The starting design is a nanobody against a type II toxin-antitoxin system VapC family toxin from Marinicauda, modelled with its binding face across a target helix and the neighbouring loops.

Target sequence: MRGAEGLNLLADTHACAWWIVGGGRLSEPAVRALSDADQILISIASLWEAGIKVGKFGAERSGPLAPWLDRITRDGPPASVSILEVALPDCRAVSRLPSHHGDPFDRMLAAQAMARDLAIVSADPVFDDYGVKRIW

Starting nanobody: QVQLQESGGGLVQAGGSLRLSCAVSGINFSAYFFYWYRQAPGKQRELVAIIAFNGVPFYADSAKGRFTISRDNTKNTVYLQMDNLKPEDTAVYYCNARRKGESYWGQGTQVTVSS

Predicted starting complex, target first:
């Protein structure tokens, strides 16, 4: 364990959901990174993705996504957590990413992380293909 | 000054249970993650469990299914409930508070599990 000198993290959709509402799916390195981070960011794209999934599968079949979506939209993000908006340059940046077989939400997260030099907390190795520092 | 004081250790027979407590003062308790580590004689310190400021737990493989970490923000206390104890759980157990690179340790409490 070492000090995080200005470490800022972007958590992917599932990491956000498990982080906020629980469930025990986070890896030890992910939990340690979250504990030491100066800033934890959640992309608005992750909230959008959660909304789509909750709508498609219903609250009872969406795992932690429904309670997470309810909590964060009602109460806002917890202390030390900020919502990262999608900016106009992010939309351009997504179009210029290498062609990997990823979903549009992963592509937006990669673009946002690259533009801001953020590490991503995610179990999904696709982020390695974009050259984004991944913690899991 | 920050103080973490562990208690609840002792001698217990295999299959038994213990509940460790970590009483915390001198910090804003609700803002910190809390870790339990343990260290057996001649071995390296190993992670047992972590609890985030919002109560979300993480368990090392050795602890899953047998140990439960919890926190009580009104009492500024972290707990580790240890069930179905085994001789290999014998160790000094340490509480550790962490936030943004800050790290504070307790002095440890001995847990001894006899066969």
């Amino acid at each position: 364990m070492r000090g995080a000198e200005g470490l800022n993290l972007l958590a992917d959709t599932h990491a956000c959901a498990w982080w906020i509402v629980g469930g025990g799916r986070l890896s030890e390195p992910a939990v340690r990174a979250l504990s030491d981070a100066d800033q934890i960011l959640i992309s608005i794209a992750s909230l959008w993705e959660a909304g789509i999934k909750v709508g498609k599968f219903g609250a009872e079949r969406s795992g932690p996504l429904a309670p997470w979506l309810d909590r964060i939209t009602r109460d806002g993000p917890p202390a030390s957590v900020s919502i990262l908006e999608v900016a106009l340059p992010d939309c351009r940046a997504v179009s210029r990413l290498p062609s990997h077989h990823g979903d549009p939400f992963d592509r937006m997260l990669a673009a946002q992380a690259m533009a801001r030099d953020l590490a991503i907390v995610s179990a999904d190795p696709v982020f390695d293909d974009y050259g984004v520092k991944r913690i899991w | 000054q920050v103080q973490l004081q562990e208690s609840g250790g002792g001698l217990v027979q295999a299959g038994g249970s213990l509940r460790l407590s970590c009483a915390v003062s001198g910090i804003n308790f609700s803002a910190y993650f809390f870790y339990w580590y343990r260290q057996a004689p001649g071995k390296q310190r190993e992670l047992v469990a972590i609890i985030a400021f919002n109560g979300v737990p993480f368990y090392a493989d050795s602890a899953k299914g047998r140990f439960t970490i919890s926190r009580d923000n009104t009492k500024n206390t972290v707990y580790l409930q240890m069930d179905n104890l085994k001789p290999e759980d014998t160790a000094v157990y340490y509480c550790n508070a962490r936030r943004k690179g800050e790290s504070y340790w307790g002095q440890g409490t001995q847990v001894t599990v006899s066969s």

Residues are numbered sequentially along each chain, without an antibody numbering scheme. Every structure and binding effect here is computed rather than measured.

In CDR1, binder F33 and Y35 rest on the target helix around V31, R32 and S35. In the framework, Y37 hydrogen-bonds to target R32 and L47 lies against target E28. CDR2 spreads from that helix towards target W19 and the glycine-rich loop that follows it. From CDR3, R98 forms a salt bridge with target D36, while K100 meets target S35 and D38.

All swaps are in the binder. Each candidate is built on and compared with the baseline, the best design up to that point.

## Candidate 1

Y35H, I50L and R98H alter three contacts with the helix: Y35 packs on target R32 and hydrogen-bonds to S35, I50 touches target V31, and R98 pairs with target D36.

Predicted binding is much weaker, and the baseline stays. The model cannot place this binder reliably. Histidine is shorter than arginine and mostly uncharged, so a lost salt bridge is plausible, but the three effects cannot be separated.

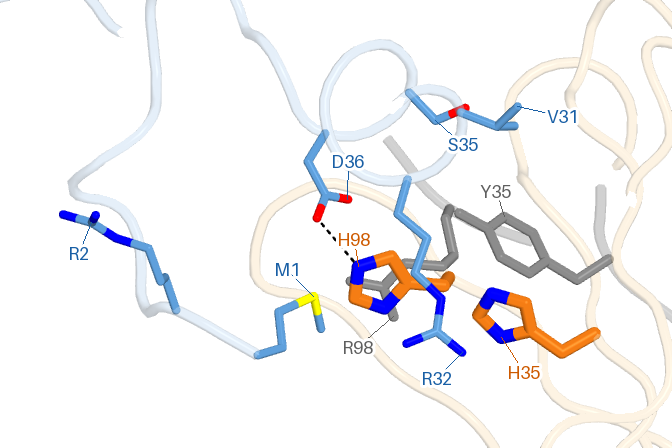
R98H and Y35H beside target V31, R32, S35 and D36, with old side chains gray, new ones orange and target residues blue. Here and below, any dashes link polar atoms that lie close in one sampled model; only those that persist from model to model count as bonds in the text.

## Candidate 2

F33M replaces the CDR1 ring lying on target V31, L34 and S35, and V56M changes the CDR2 residue against target G22.

The pair is predicted to weaken binding greatly and is dropped. No dependable pose emerges. Methionine keeps both sites hydrophobic, but its flexible chain may fit them less snugly.

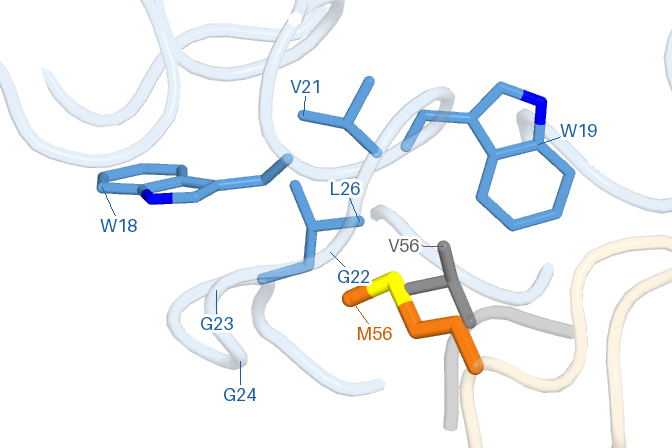
V56M near target W19, G22, G23 and L26.

## Candidate 3

F33M, again replacing the ring on target V31, L34 and S35, comes with P57L, at a CDR2 position with no consistent target contact.

Predicted binding is weaker, so neither swap is kept. The binder's placement is uncertain. Two losses sharing F33M cast suspicion on that swap, though it is never tested alone.

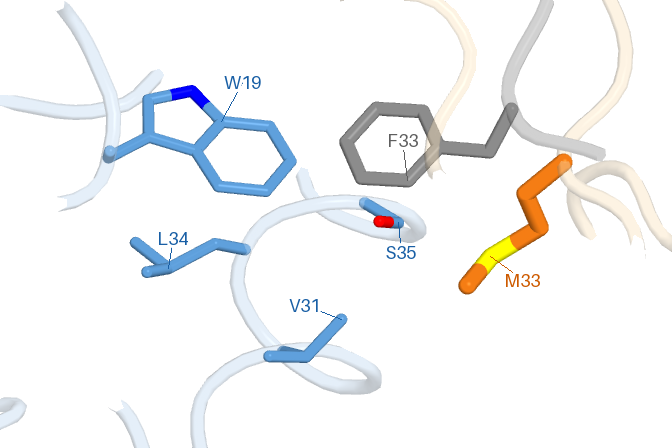
F33M among target W19, V31, L34 and S35.

## Candidate 4

I50Y and R98Y put tyrosines in place of the isoleucine on target V31 and the arginine paired with target D36.

Binding is predicted to weaken sharply, leaving the baseline unchanged. There is no trustworthy pose to inspect. Tyrosine cannot supply the charge that complements target D36, and its ring may be too bulky at position 50.

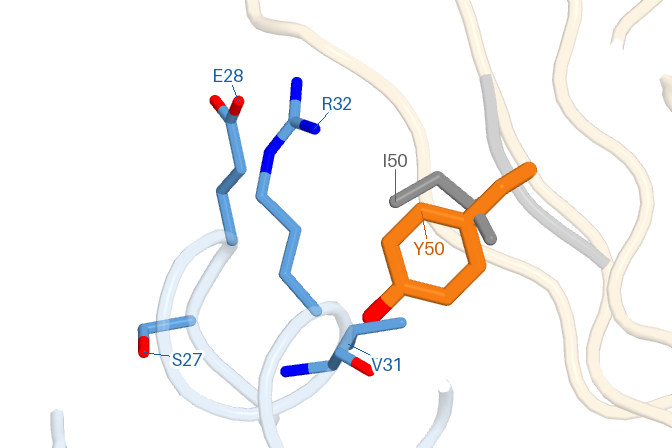
I50Y overlaid on the baseline pose, near target E28, V31 and R32.

## Candidate 5

A52L and N54L both lie in CDR2 beside target W19. Binder A52 only grazes that residue, while N54 hydrogen-bonds to its backbone.

This candidate is set aside, with far weaker predicted binding and no settled pose. Leucine's side chain cannot make asparagine's hydrogen bond, and the extra bulk at position 52 could crowd the loop.

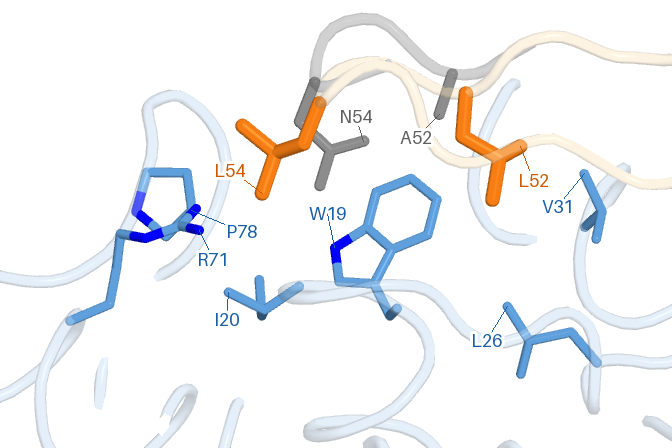
N54L and A52L overlaid on the baseline pose, near target W19, I20, L26 and V31.

## Candidate 6

A52G removes a single methyl group from the residue that brushes target W19.

The swap is predicted to weaken binding severely and is discarded. The model no longer finds a convincing placement, which so slight a contact does not explain. Alanine may help hold CDR2 in shape, whereas glycine allows more backbone freedom.

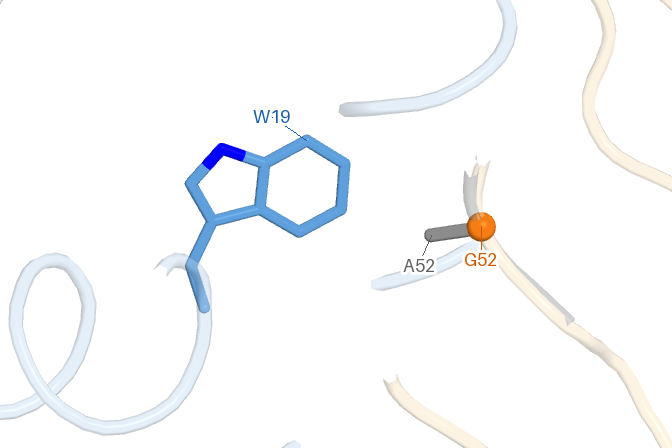
A52G overlaid on the baseline pose, beside target W19.

## Candidate 7

I50V shortens the side chain on target V31. R99W replaces a CDR3 arginine that has only marginal contact with target S35.

Predicted binding weakens, and the starting design remains the baseline. The pose is unresolved. Valine might fall short of the helix, or tryptophan might disturb CDR3.

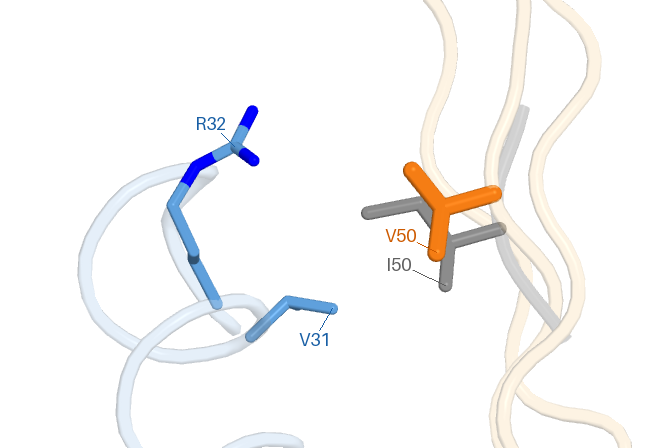
I50V next to target V31 and R32.

## Candidate 8

F33L, Y35F and P57W come together. Binder F33 covers target V31, L34 and S35; Y35 lies on target R32 and hydrogen-bonds to S35; P57 has no regular partner.

The combination is predicted to strengthen binding and becomes the baseline. The pose shifts. L33 touches only target S35, F35 keeps the packing on target R32 without the hydrogen bond, and W57 reaches target G24. Binder K100 trades packing on target D38 for a salt bridge, F58 leaves target V31, and R98 moves near the like-charged target R32.

A ring can lie close against glycine, which has no side chain in the way. That contact and the new salt bridge may outweigh the losses, but no single swap can be credited.

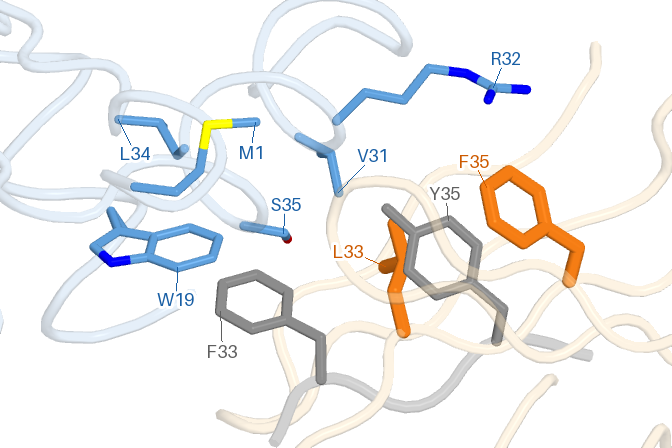
F33L and Y35F beside target V31, R32, L34 and S35.

## Candidate 9

N54L, this time alone, replaces the asparagine that now both packs on target W19 and hydrogen-bonds to its backbone.

Predicted binding is far weaker, so N54 stays. The model cannot dock this variant with confidence. Leucine is similar in size but has no amide, suggesting that the polar link matters more than hydrophobic cover here.

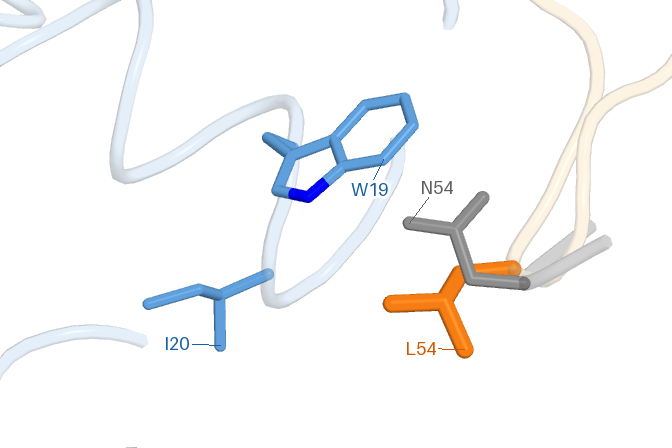
N54L overlaid on the baseline pose, near target W19 and I20.

## Candidate 10

F53Q exchanges a CDR2 ring resting on target W19 and S35 for a polar amide.

Predicted binding is essentially unchanged, and the baseline keeps F53. Q53 gives up the packing and hydrogen-bonds to target S35. The two interactions seem roughly to balance, so this position appears to accept either chemistry.

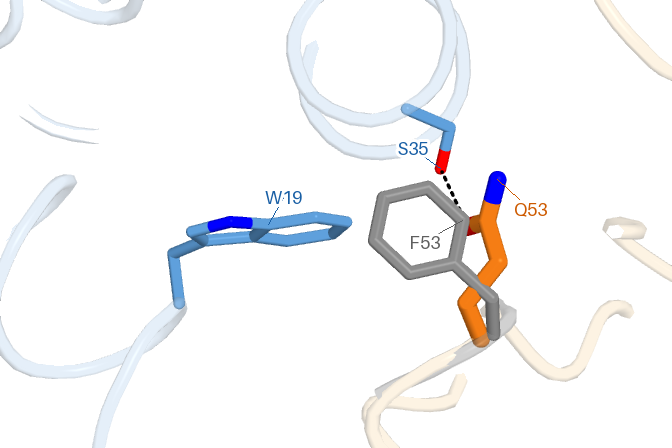
F53Q with target W19 and S35.

## Candidate 11

I50L and W57Y both affect CDR2. In the current pose, I50 only skims target E28 and V31, and W57 lies on target G24.

Predicted binding is stronger, and both swaps carry forward. L50 packs against target E28 and V31. Y57 covers target G23 and G24, and its backbone hydrogen-bonds to that of G23. Binder G55 gains a backbone bond to the same glycine, and V56 settles on target G22 and L26, while A52 loses contact with target W19.

Leucine's different branching and the smaller ring may let CDR2 sit closer along the target loop. I50L also appears in candidate 1, so its value may depend on the pose and accompanying swaps.

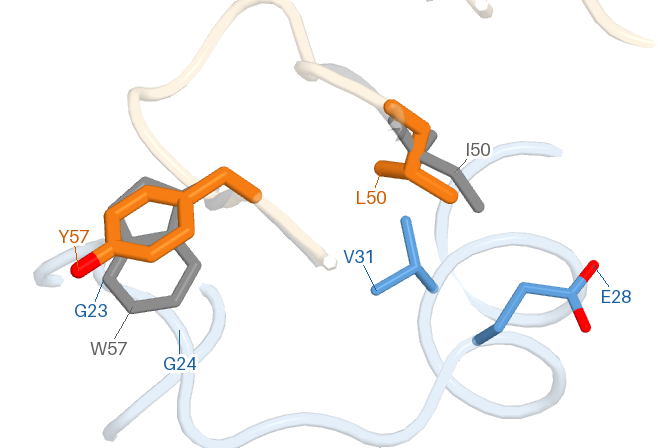
W57Y and I50L with target G23, G24, E28 and V31.

## Candidate 12

Y57E replaces the ring on target G23 and G24, whose backbone bonds to G23. R98W replaces the arginine that pairs with target D36 close to target R32.

Together they are predicted to weaken binding greatly, and neither is retained. No reliable pose results. Tryptophan would remove the repulsion from target R32 but also the salt bridge, and glutamate offers the glycines no flat surface.

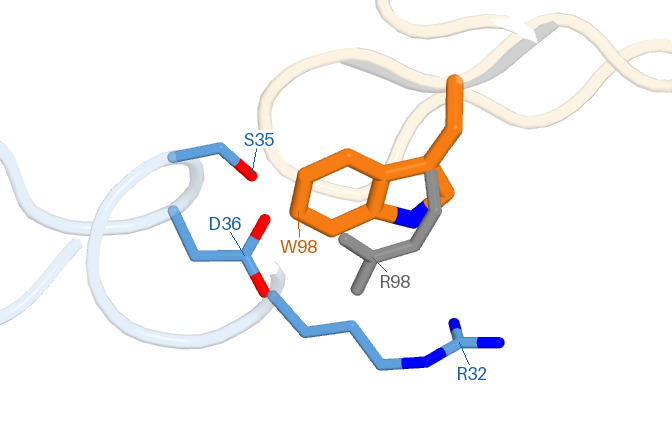
R98W overlaid on the baseline pose, near target R32, S35 and D36.

## Candidate 13

K100R changes the CDR3 lysine that packs on target D36 and forms a salt bridge with target D38.

This swap is predicted to strengthen binding and enters the baseline. R100 keeps both contacts and adds hydrogen bonds to the backbones of target E5 and D36, plus one from its own backbone to D36. Arginine's broad guanidinium group can donate to several acceptors while retaining the positive charge, which probably explains the gain.

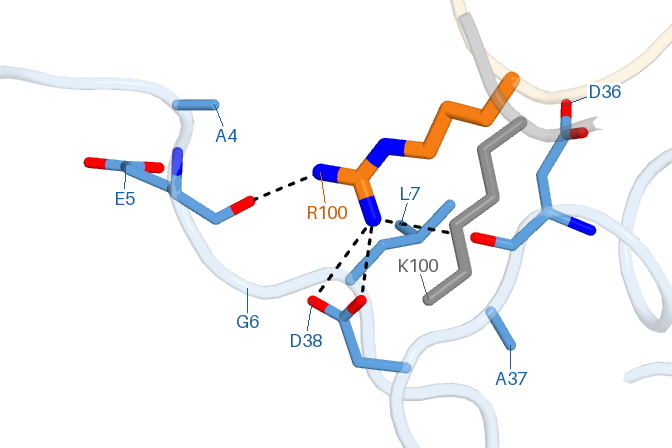
K100R near target E5, G6, D36 and D38.

## Candidate 14

L50A trims the leucine on target E28 and V31, Y57P replaces the tyrosine along target G23 and G24, and R100K reverts the arginine linking target E5, D36 and D38.

Predicted binding is much weaker, so the baseline holds. The placement becomes doubtful. Earlier baselines tolerate both P57 and K100, but restoring them probably gives up recent contacts just as alanine removes packing on the helix.

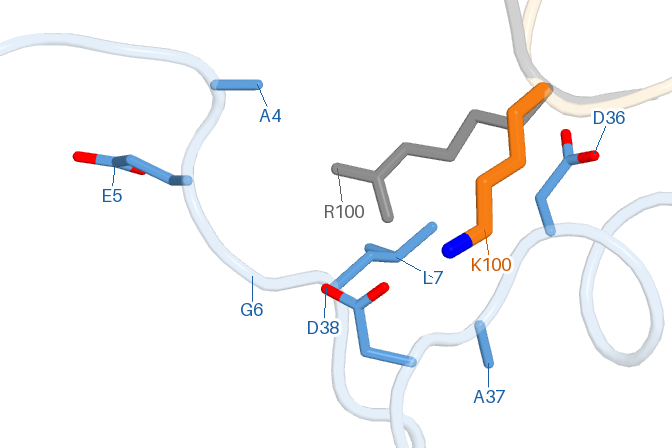
R100K overlaid on the baseline pose, near target E5, D36 and D38.

## Candidate 15

G55Q, R98E and R100N span CDR2 and CDR3. Binder G55 bonds to target G23 backbone to backbone, R98 pairs with target D36 near R32, and R100 ties together target E5, D36 and D38.

The set is predicted to weaken binding substantially and is not adopted. E98 does form a salt bridge with target R32, but the bridges to D36 and D38 disappear. N100 keeps only its backbone bond to target D36, Q55 has no lasting contact, and binder V56 leaves target L26. One new charge pair apparently cannot offset these losses.

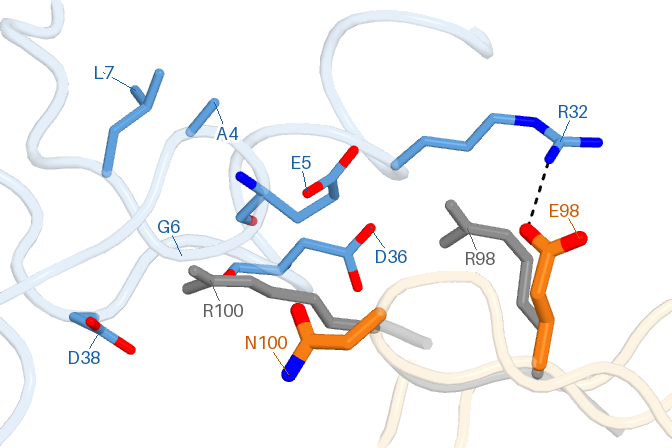
R100N and R98E near target E5, R32, D36 and D38.

## Candidate 16

L33F restores the original ring where leucine touches target S35. N54H replaces the asparagine packed on target W19 and bonded to its backbone.

Predicted binding falls steeply, and both swaps are dropped. The model gives no clear pose. Histidine can hydrogen-bond, but perhaps not with asparagine's geometry; phenylalanine may also fit the shifted interface poorly.

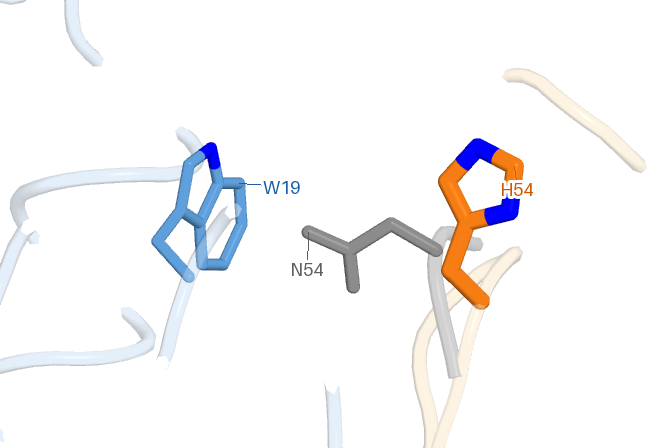
N54H overlaid on the baseline pose, beside target W19.

## Candidate 17

F35Y adds a hydroxyl to the ring on target R32, F53Q replaces the ring on target W19, and G55S changes the glycine bonded to the backbone of target G23.

Predicted binding stays about level, and the baseline is kept. Y35 now packs on and hydrogen-bonds to target E28, Q53 bonds to target S35, and S55 makes no persistent contact. Binder L33, Y37 and V56 lose their contacts with target S35, R32 and G22, respectively. The new polar links may compensate.

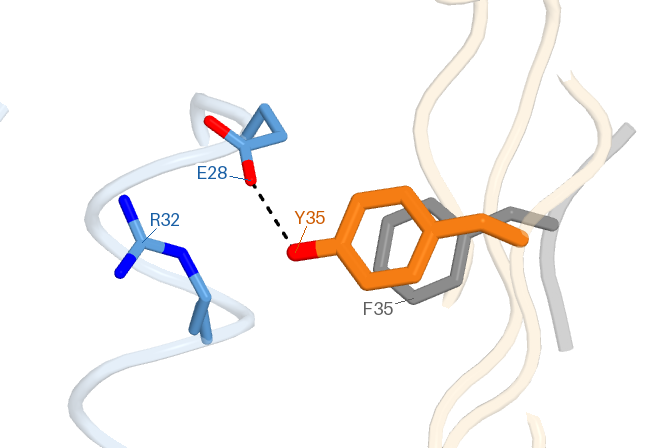
F35Y with target E28 and R32.

## Candidate 18

Y57T replaces the tyrosine that covers target G23 and G24 and bonds to the G23 backbone. R99N changes an arginine that scarcely reaches target D36.

Binding is predicted to be far weaker, and the baseline stands. The pose is too uncertain to read. Losing the ring seems the likelier cause, although R99 could have a role that its contacts do not show.

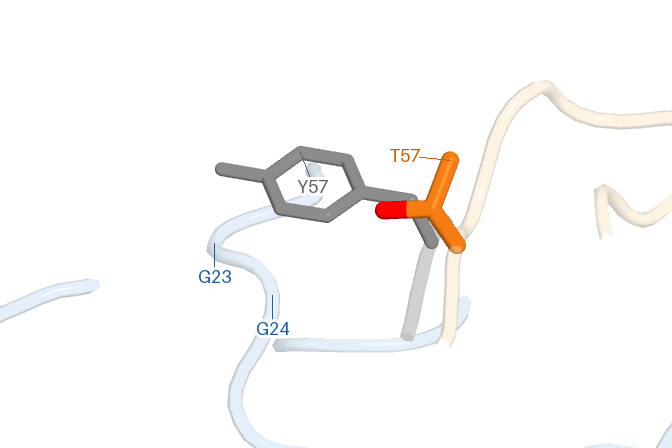
Y57T near target G23 and G24.

## The final design

The best design is candidate 13, carrying F33L, Y35F, I50L, P57Y and K100R relative to the start. Its predicted binding is much stronger than the starting design's, with moderate confidence in the modelled interface.

Final nanobody: QVQLQESGGGLVQAGGSLRLSCAVSGINFSAYLFFWYRQAPGKQRELVALIAFNGVYFYADSAKGRFTISRDNTKNTVYLQMDNLKPEDTAVYYCNARRRGESYWGQGTQVTVSS

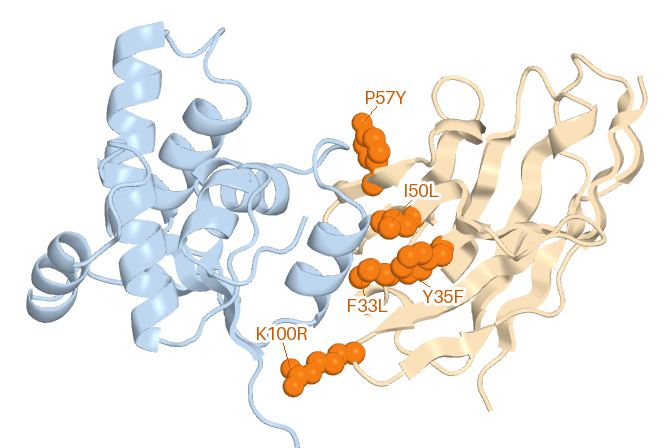
The whole final complex, with the target pale blue, the binder pale orange and side chains that differ from the start as orange spheres.

## What this target wants

The predictions favor positive charge facing target D36 and D38. Arginine outperforms lysine at binder position 100, apparently by also engaging the target backbone. R98 is worth keeping despite nearby target R32: every candidate replacing it has weaker predicted binding, though each carries other swaps.

Around target W19, the predictions favor asparagine at binder position 54 for its bond to the backbone, and alanine at 52. N54L and A52G are the clearest swaps to avoid, since each alone greatly weakens predicted binding. Position 53 accepts phenylalanine or glutamine.

Along the target's glycine-rich loop, they favor a ring at binder position 57, with tyrosine in the best design, supported by V56 and backbone hydrogen bonds. G55 supplies one such bond but may be dispensable. Candidates moving from Y57 to glutamate, proline or threonine all fare poorly, always alongside other swaps.

Against the helix, the favored design uses medium-sized hydrophobic side chains, L33 and L50, and an aromatic ring at 35, with framework L47 and Y37 meeting target E28 and R32. Methionine at 33 and smaller or aromatic residues at 50 appear only in combinations with weaker predicted binding, so they call for caution.